Side-chain edits in a minibinder against maltose O-acetyltransferase

The target is a bacterial maltose O-acetyltransferase, represented by a sequence that may cover only one domain. Its site lies near the N-terminus, where two helical stretches and their connecting loop present aromatic and aliphatic side chains alongside several polar and charged ones.

Target sequence: MSFVRRLAYEGVLYWANRVIAKTPSHALRLAFYRTILGIKIGKGAYILMDAWFDTKGGIEIGAHSVINQKCRLDGRGGITMGSNVSLSAEVTILTADHDIQSPSFAGREKPVVIGDRVFVGTRAMILPGVTLGEGAVVAAGALVTKDVAPYTIVAGVPAKPIGERSRDLTYTLDYGRLLW

Starting binder sequence: HKEEMKAFRAVIREQRKDPELRVFLKIMLVIIREKLKKGNIEDEEEEEILKLMVAVMEEADPEMEAEEKQ

The 70-residue binder meets this site with three helices. The first covers the target loop from T23 to S25, the second crosses from target L7 and Y14 to I36, and the third lies along target A27 to T35. All three reach target W15. Structures and binding outcomes alike are predictions from modelled interfaces, not measurements. Each trial is made on, and compared with, the best design so far, called the current lead.

Trial 1 makes the edit L21Y in the binder's second helix, where leucine rests against target Y14. The edit is predicted to improve binding and is kept. The tyrosine only grazes target Y14 and W15, but binder V11 now meets target K22, and binder D18 forms a hydrogen bond to target Y14. The benefit may therefore come from adjustments nearby.

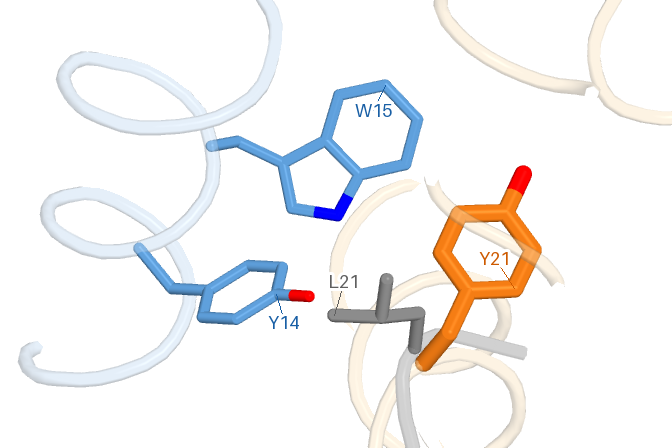
L21Y beside target Y14 and W15, with the old side chain in gray, the new one in orange and target residues in blue. Dashes in these pictures mark polar contacts in a single prediction; only those that persist from model to model count as bonds in the text.

Trial 2 combines D18S/I27M/M53Y. In the current lead, D18 bonds to target Y14 from a loop, I27 touches target L7, and M53 touches target L28. The set is predicted to impair binding and is dropped. M27 adds target A8, and Y53 reaches target I20 and bonds to the backbone of L28, but serine loses the bond to Y14, and binder F8 and V11 each give up a contact. These losses may outweigh the gains, although no edit can be blamed individually.

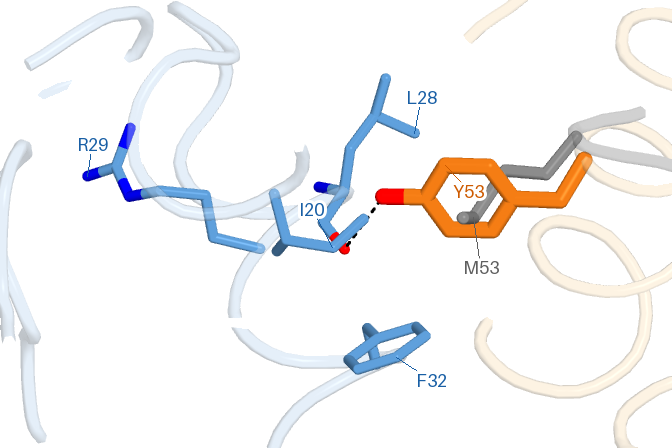
M53Y with target I20, L28, R29 and F32.

In trial 3, L50Y replaces a third-helix leucine that lies against target T35. Binding is predicted to be impaired, so leucine stays. The tyrosine hydrogen bonds to target T35 and the backbone of A31 and F32, while binder I31 leaves target A8 for I36 and binder I49 loses target A31. The larger ring probably disturbs neighbouring packing more than its new bonds repay.

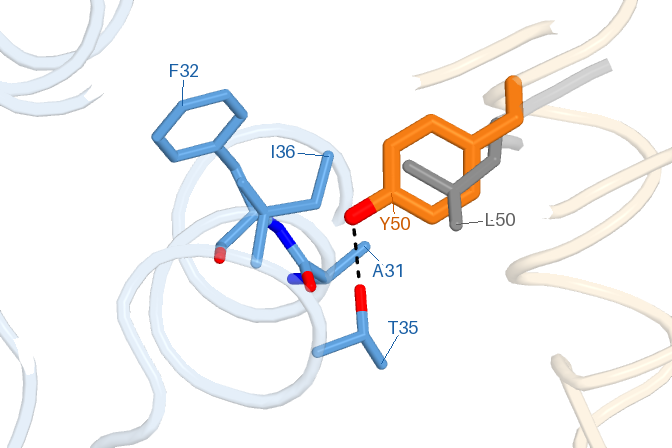
L50Y with target A31, F32, T35 and I36.

Trial 4, L50E, exchanges the same leucine beside target T35 for glutamate. This is predicted to impair binding severely and is discarded. The model yields no reliable placement, so new contacts cannot be described. One plausible cause is the cost of removing water from a carboxylate near target T35 and I36, neither of which offers a positive charge.

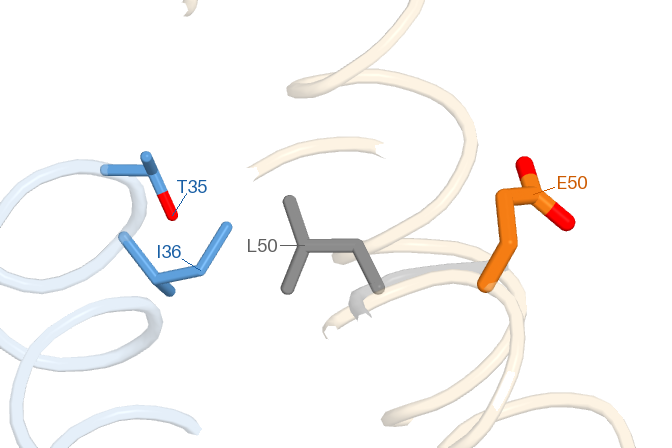
L50E with target T35 and I36.

Trial 5 introduces F24Y, adding a hydroxyl to a second-helix ring that covers target G11 and Y14. It is predicted to improve binding and joins the current lead. Tyrosine keeps both contacts, extends to target E10 and gains a backbone hydrogen bond with target W15. Glycine leaves room for a ring against the target helix, and the hydroxyl may suit the polar edge of that space.

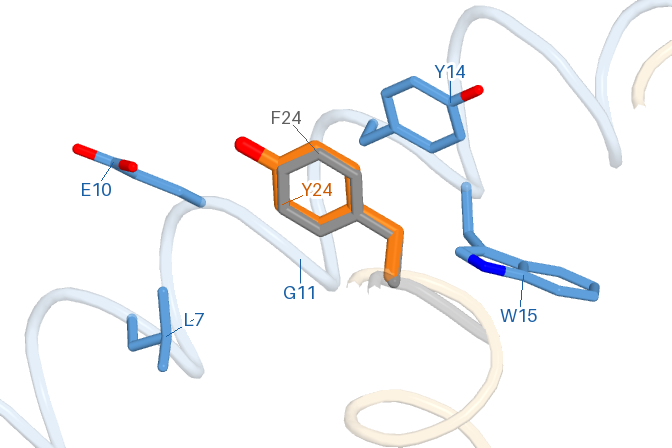
F24Y with target L7, E10, G11, Y14 and W15.

Trial 6 pairs Y21F/L25N, where Y21 skims target Y14 and L25 contacts target W15. Together the edits are predicted to improve binding, and both are carried forward. F21 and N25 each lie against W15, while binder I31 trades target V12 for I36. Closer aromatic packing at position 21 is a reasonable explanation, but its effect cannot be separated from that of the asparagine.

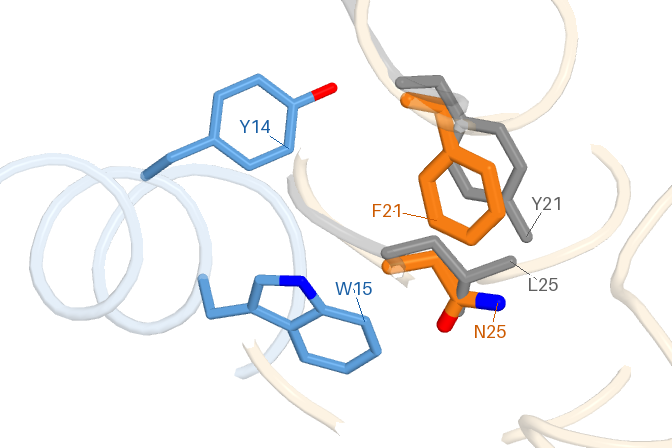
Y21F/L25N with target Y14 and W15.

In trial 7, Q15A shortens a first-helix glutamine that hydrogen bonds to target Y14 and touches both Y14 and V19. Predicted binding is essentially unchanged, and the current lead keeps glutamine. Alanine retains only a glancing contact with target V19. The lost bond may be worth little because water can satisfy the same polar groups.

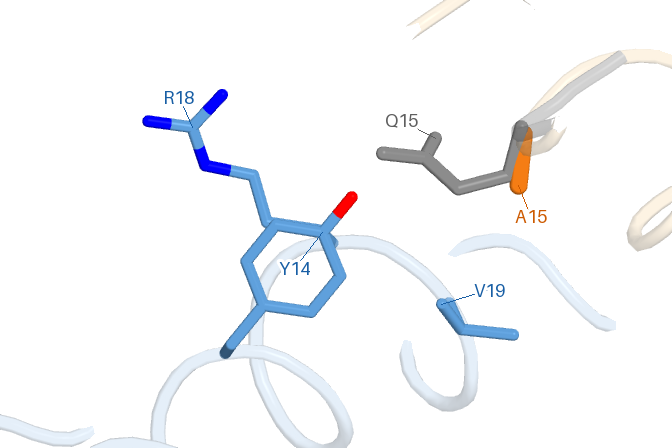
Q15A with target Y14, R18 and V19.

Trial 8 applies A7M/Y24K/I49W. Binder A7 touches target P24, Y24 covers target E10, G11 and Y14, and I49 sits against target A27, L28 and A31. The combination is predicted to impair binding and is set aside. Methionine adds target L179 and tryptophan keeps the partners of isoleucine, whereas lysine loses E10 and G11. Binder F21 also parts from target W15. Removal of the ring at position 24 is a likely contributor, though the bulkier replacements may share the cost.

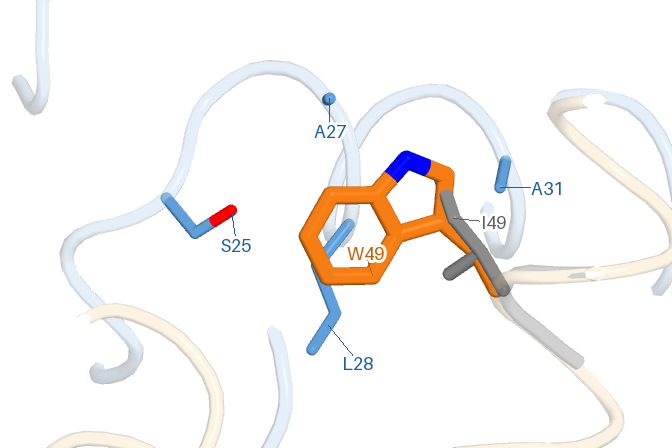
I49W with target S25, A27, L28 and A31.

Trial 9 tests M57Q at a third-helix methionine that meets target W15. The edit is predicted to impair binding, and methionine is retained. Glutamine reaches the same tryptophan, so the contacts alone do not explain the result. A polar amide is presumably a poorer partner than a thioether for this part of the indole ring.

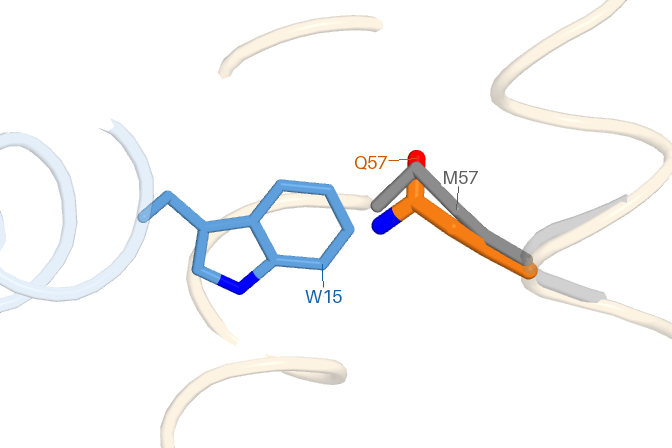
M57Q with target W15.

Trial 10 makes A60M farther along that helix, where alanine has no lasting contact with the target. The prediction is for much the same binding, and the edit is not adopted. Methionine finds no stable partner either, which suggests that the position lies outside the interface.

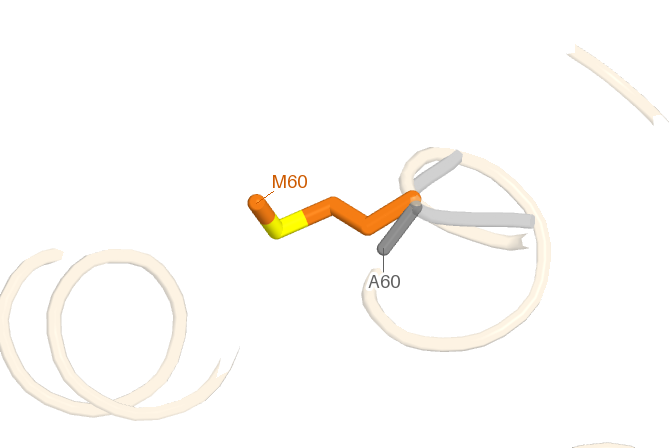
A60M, with no target residue near enough to be drawn.

In trial 11, I27E places a charge where isoleucine touches target L7. Binding is predicted to stay about level, leaving the current lead as it is. Glutamate still contacts L7, now joined by binder V23, and binder F8 gains target V19. The glutamate's methylene groups may supply the contact while its carboxylate remains in water.

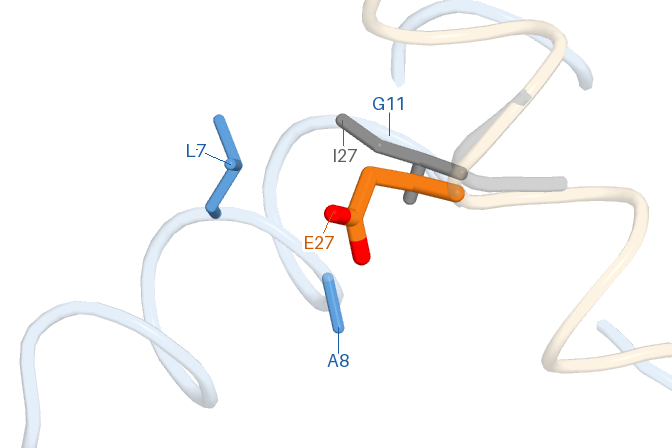
I27E with target L7, A8 and G11.

Trial 12 combines E4A/F8T/F21Y. Binder E4 hydrogen bonds to target S25, F8 nestles among target W15, T23 and L28, and F21 touches W15. These edits are predicted to impair binding greatly, and none is kept. Alanine meets L28 but loses the bond, threonine only brushes T23 and L28, and tyrosine has no persistent contact. Binder Y24 and N25 also lose their links to W15. Since an earlier lead accommodated Y21, the first-helix edits are the stronger suspects, although the trial isolates neither.

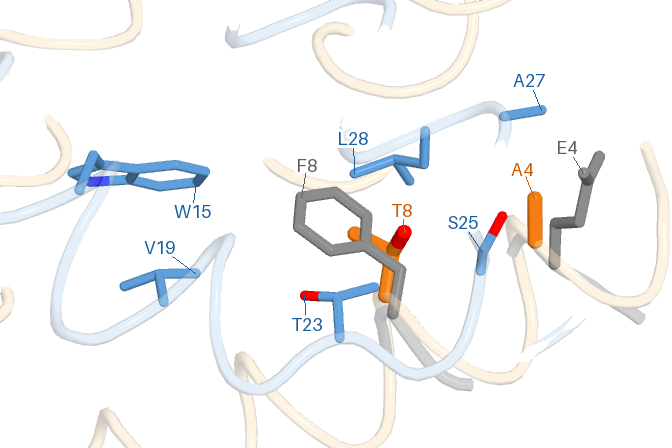
E4A/F8T with target W15, V19, T23, S25, A27 and L28.

Trial 13 makes I12Q/Q15A/I27V. Binder I12 lightly touches target W15 and V19, Q15 engages target Y14 and V19, and I27 meets target L7. The set is predicted to impair binding and is rejected. Valine keeps L7, while Q12 and A15 make only faint contacts. Because Q15A alone is neutral and position 27 tolerates glutamate, the cost may lie in I12Q or in weakening neighbouring helical turns together.

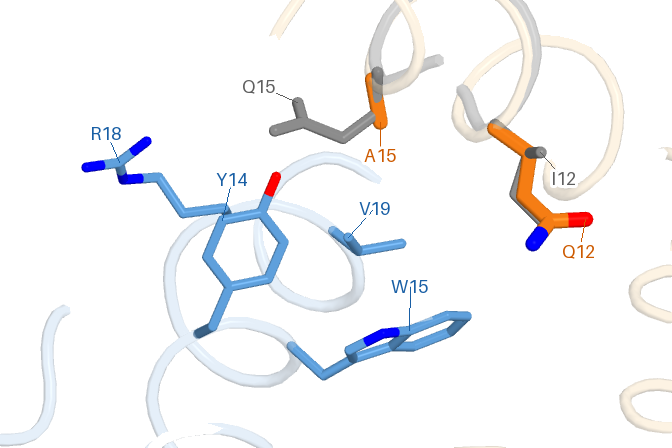
I12Q/Q15A with target Y14, W15, R18 and V19.

In trial 14, Y24M/M57E replaces the ring over target E10, G11 and Y14 and the methionine against target W15. Binding is predicted to be sharply impaired, so the current lead stands. M24 holds only Y14, E57 remains against W15, and the hydrogen bonds from binder E4 to target S25 and from binder Q15 to target Y14 disappear. Both losing the ring and placing a charge beside the indole could contribute, in keeping with trials 8 and 9.

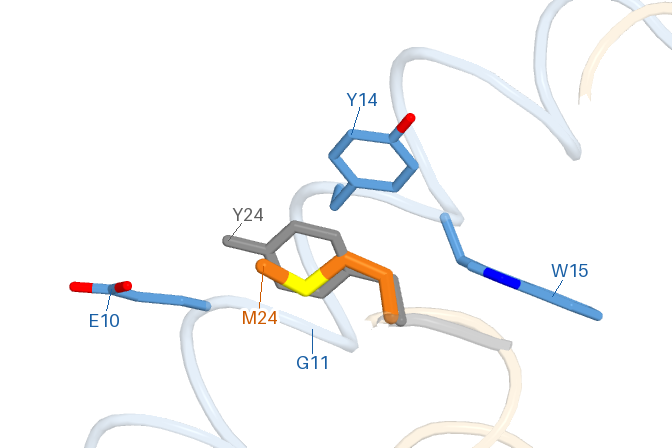
Y24M with target E10, G11, Y14 and W15.

Trial 15 applies N25Y/M28Y/E46D. Binder N25 touches target W15, M28 spans target V12, W15, F32 and I36, and E46 contacts target A31 and forms a salt bridge with R34. The edits are predicted to impair binding and are not retained. Y25 stays on W15 and D46 preserves the salt bridge, but Y28 loses V12, and the first helix gives up interactions with target Y14, T23 and S25. The added rings may crowd the centre of the interface.

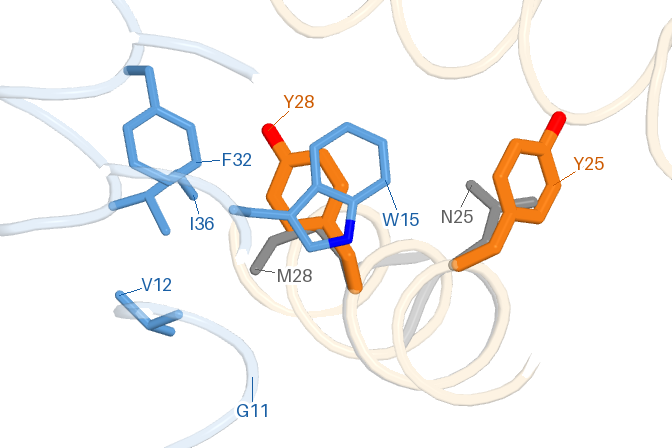
N25Y/M28Y with target G11, V12, W15, F32 and I36.

Trial 16 pairs K35Q/M57W, changing a lysine that lies along target T35 and I36 and the methionine beside target W15. The pair is predicted to impair binding heavily and is dropped. Glutamine keeps I36 and bonds to the backbone of T35, and tryptophan contacts W15. However, binder Y24 and N25 lose their interactions with W15, while binder E20 and F21 meet target Y14. A bulky residue at position 57 may shift the second helix, though losing the lysine could also matter.

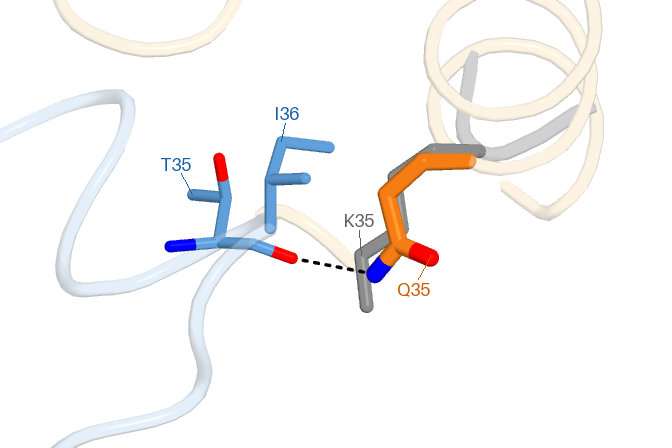
K35Q with target T35 and I36.

Trial 17 introduces E4D/E46D/A55P. Binder E4 bonds to target S25, E46 pairs with target R34 and touches A31, and A55 has no regular partner on the target. The combination is predicted to improve binding and becomes the current lead. Both aspartates preserve the polar interactions, D46 adds target T35, and binder M5 gains target L28 as F8 loses target T23. Shorter acids may sacrifice less flexibility on binding. Proline makes no steady contact but could bend the third helix, so the credit remains shared.

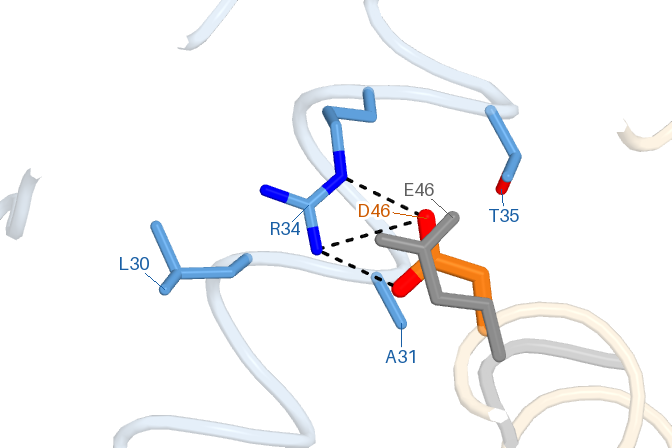
E46D with target L30, A31, R34 and T35.

Trial 18 makes Q15F/F21L/I27V. Here Q15 bonds to target Y14 and touches R18 and V19, F21 rests on target W15, and I27 meets target L7. Binding is predicted to be impaired, and the edits are discarded. F15 merely grazes R18, and L21 leaves W15 for packing and a backbone hydrogen bond with Y14, while valine keeps L7. Reduced cover of W15 and a poorly seated phenylalanine are both possible causes.

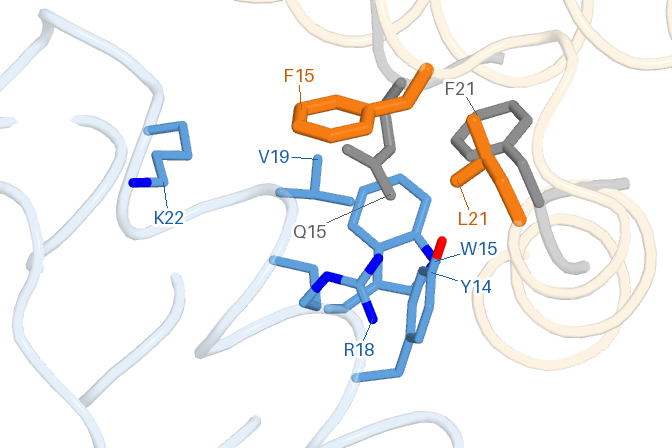
Q15F/F21L with target Y14, W15, R18, V19 and K22.

The best design overall comes from trial 17. It carries E4D/L21F/F24Y/L25N/E46D/A55P relative to the start, is predicted to bind far better, and has a confidently modelled interface.

Final binder sequence: HKEDMKAFRAVIREQRKDPEFRVYNKIMLVIIREKLKKGNIEDEEDEEILKLMVPVMEEADPEMEAEEKQ

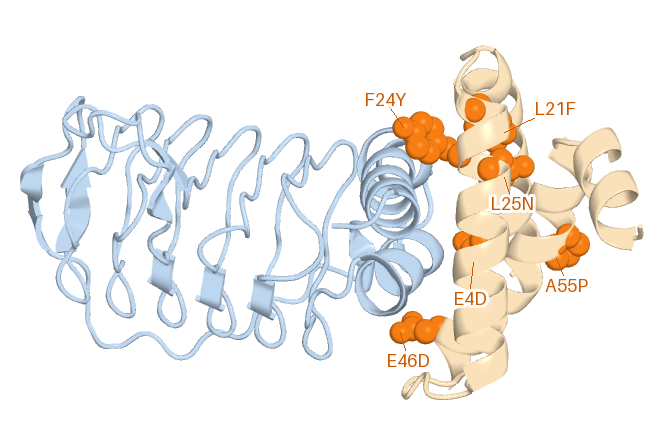
The final complex, with the target in pale blue, the binder in pale orange and side chains that differ from the start as orange spheres.

The predictions favor a binder that encloses target W15 with mostly nonpolar side chains: phenylalanines at positions 8 and 21 and flexible methionines at 28 and 57, with asparagine accepted at 25. Single edits give the clearest support to tyrosine at 24 over target G11 and Y14, leucine at 50 against target T35 and I36, and methionine at 57. Binder I49 and M53 extend the nonpolar surface over target L28. Around this core, the favored design uses aspartates at 4, 18 and 46 to engage target S25, Y14 and R18, and R34, respectively.

Binder positions 15, 27 and 60 each tolerate the single edit tried there. The predictions disfavor glutamate or tyrosine at 50 and glutamine at 57. With less certainty, because the evidence comes from combined edits, they also disfavor removing the rings at 8 and 24 or adding large ones at 25, 28 and 57. Preserving the fit around the target's hydrophobic residues appears to matter more to predicted binding than adding hydrogen bonds.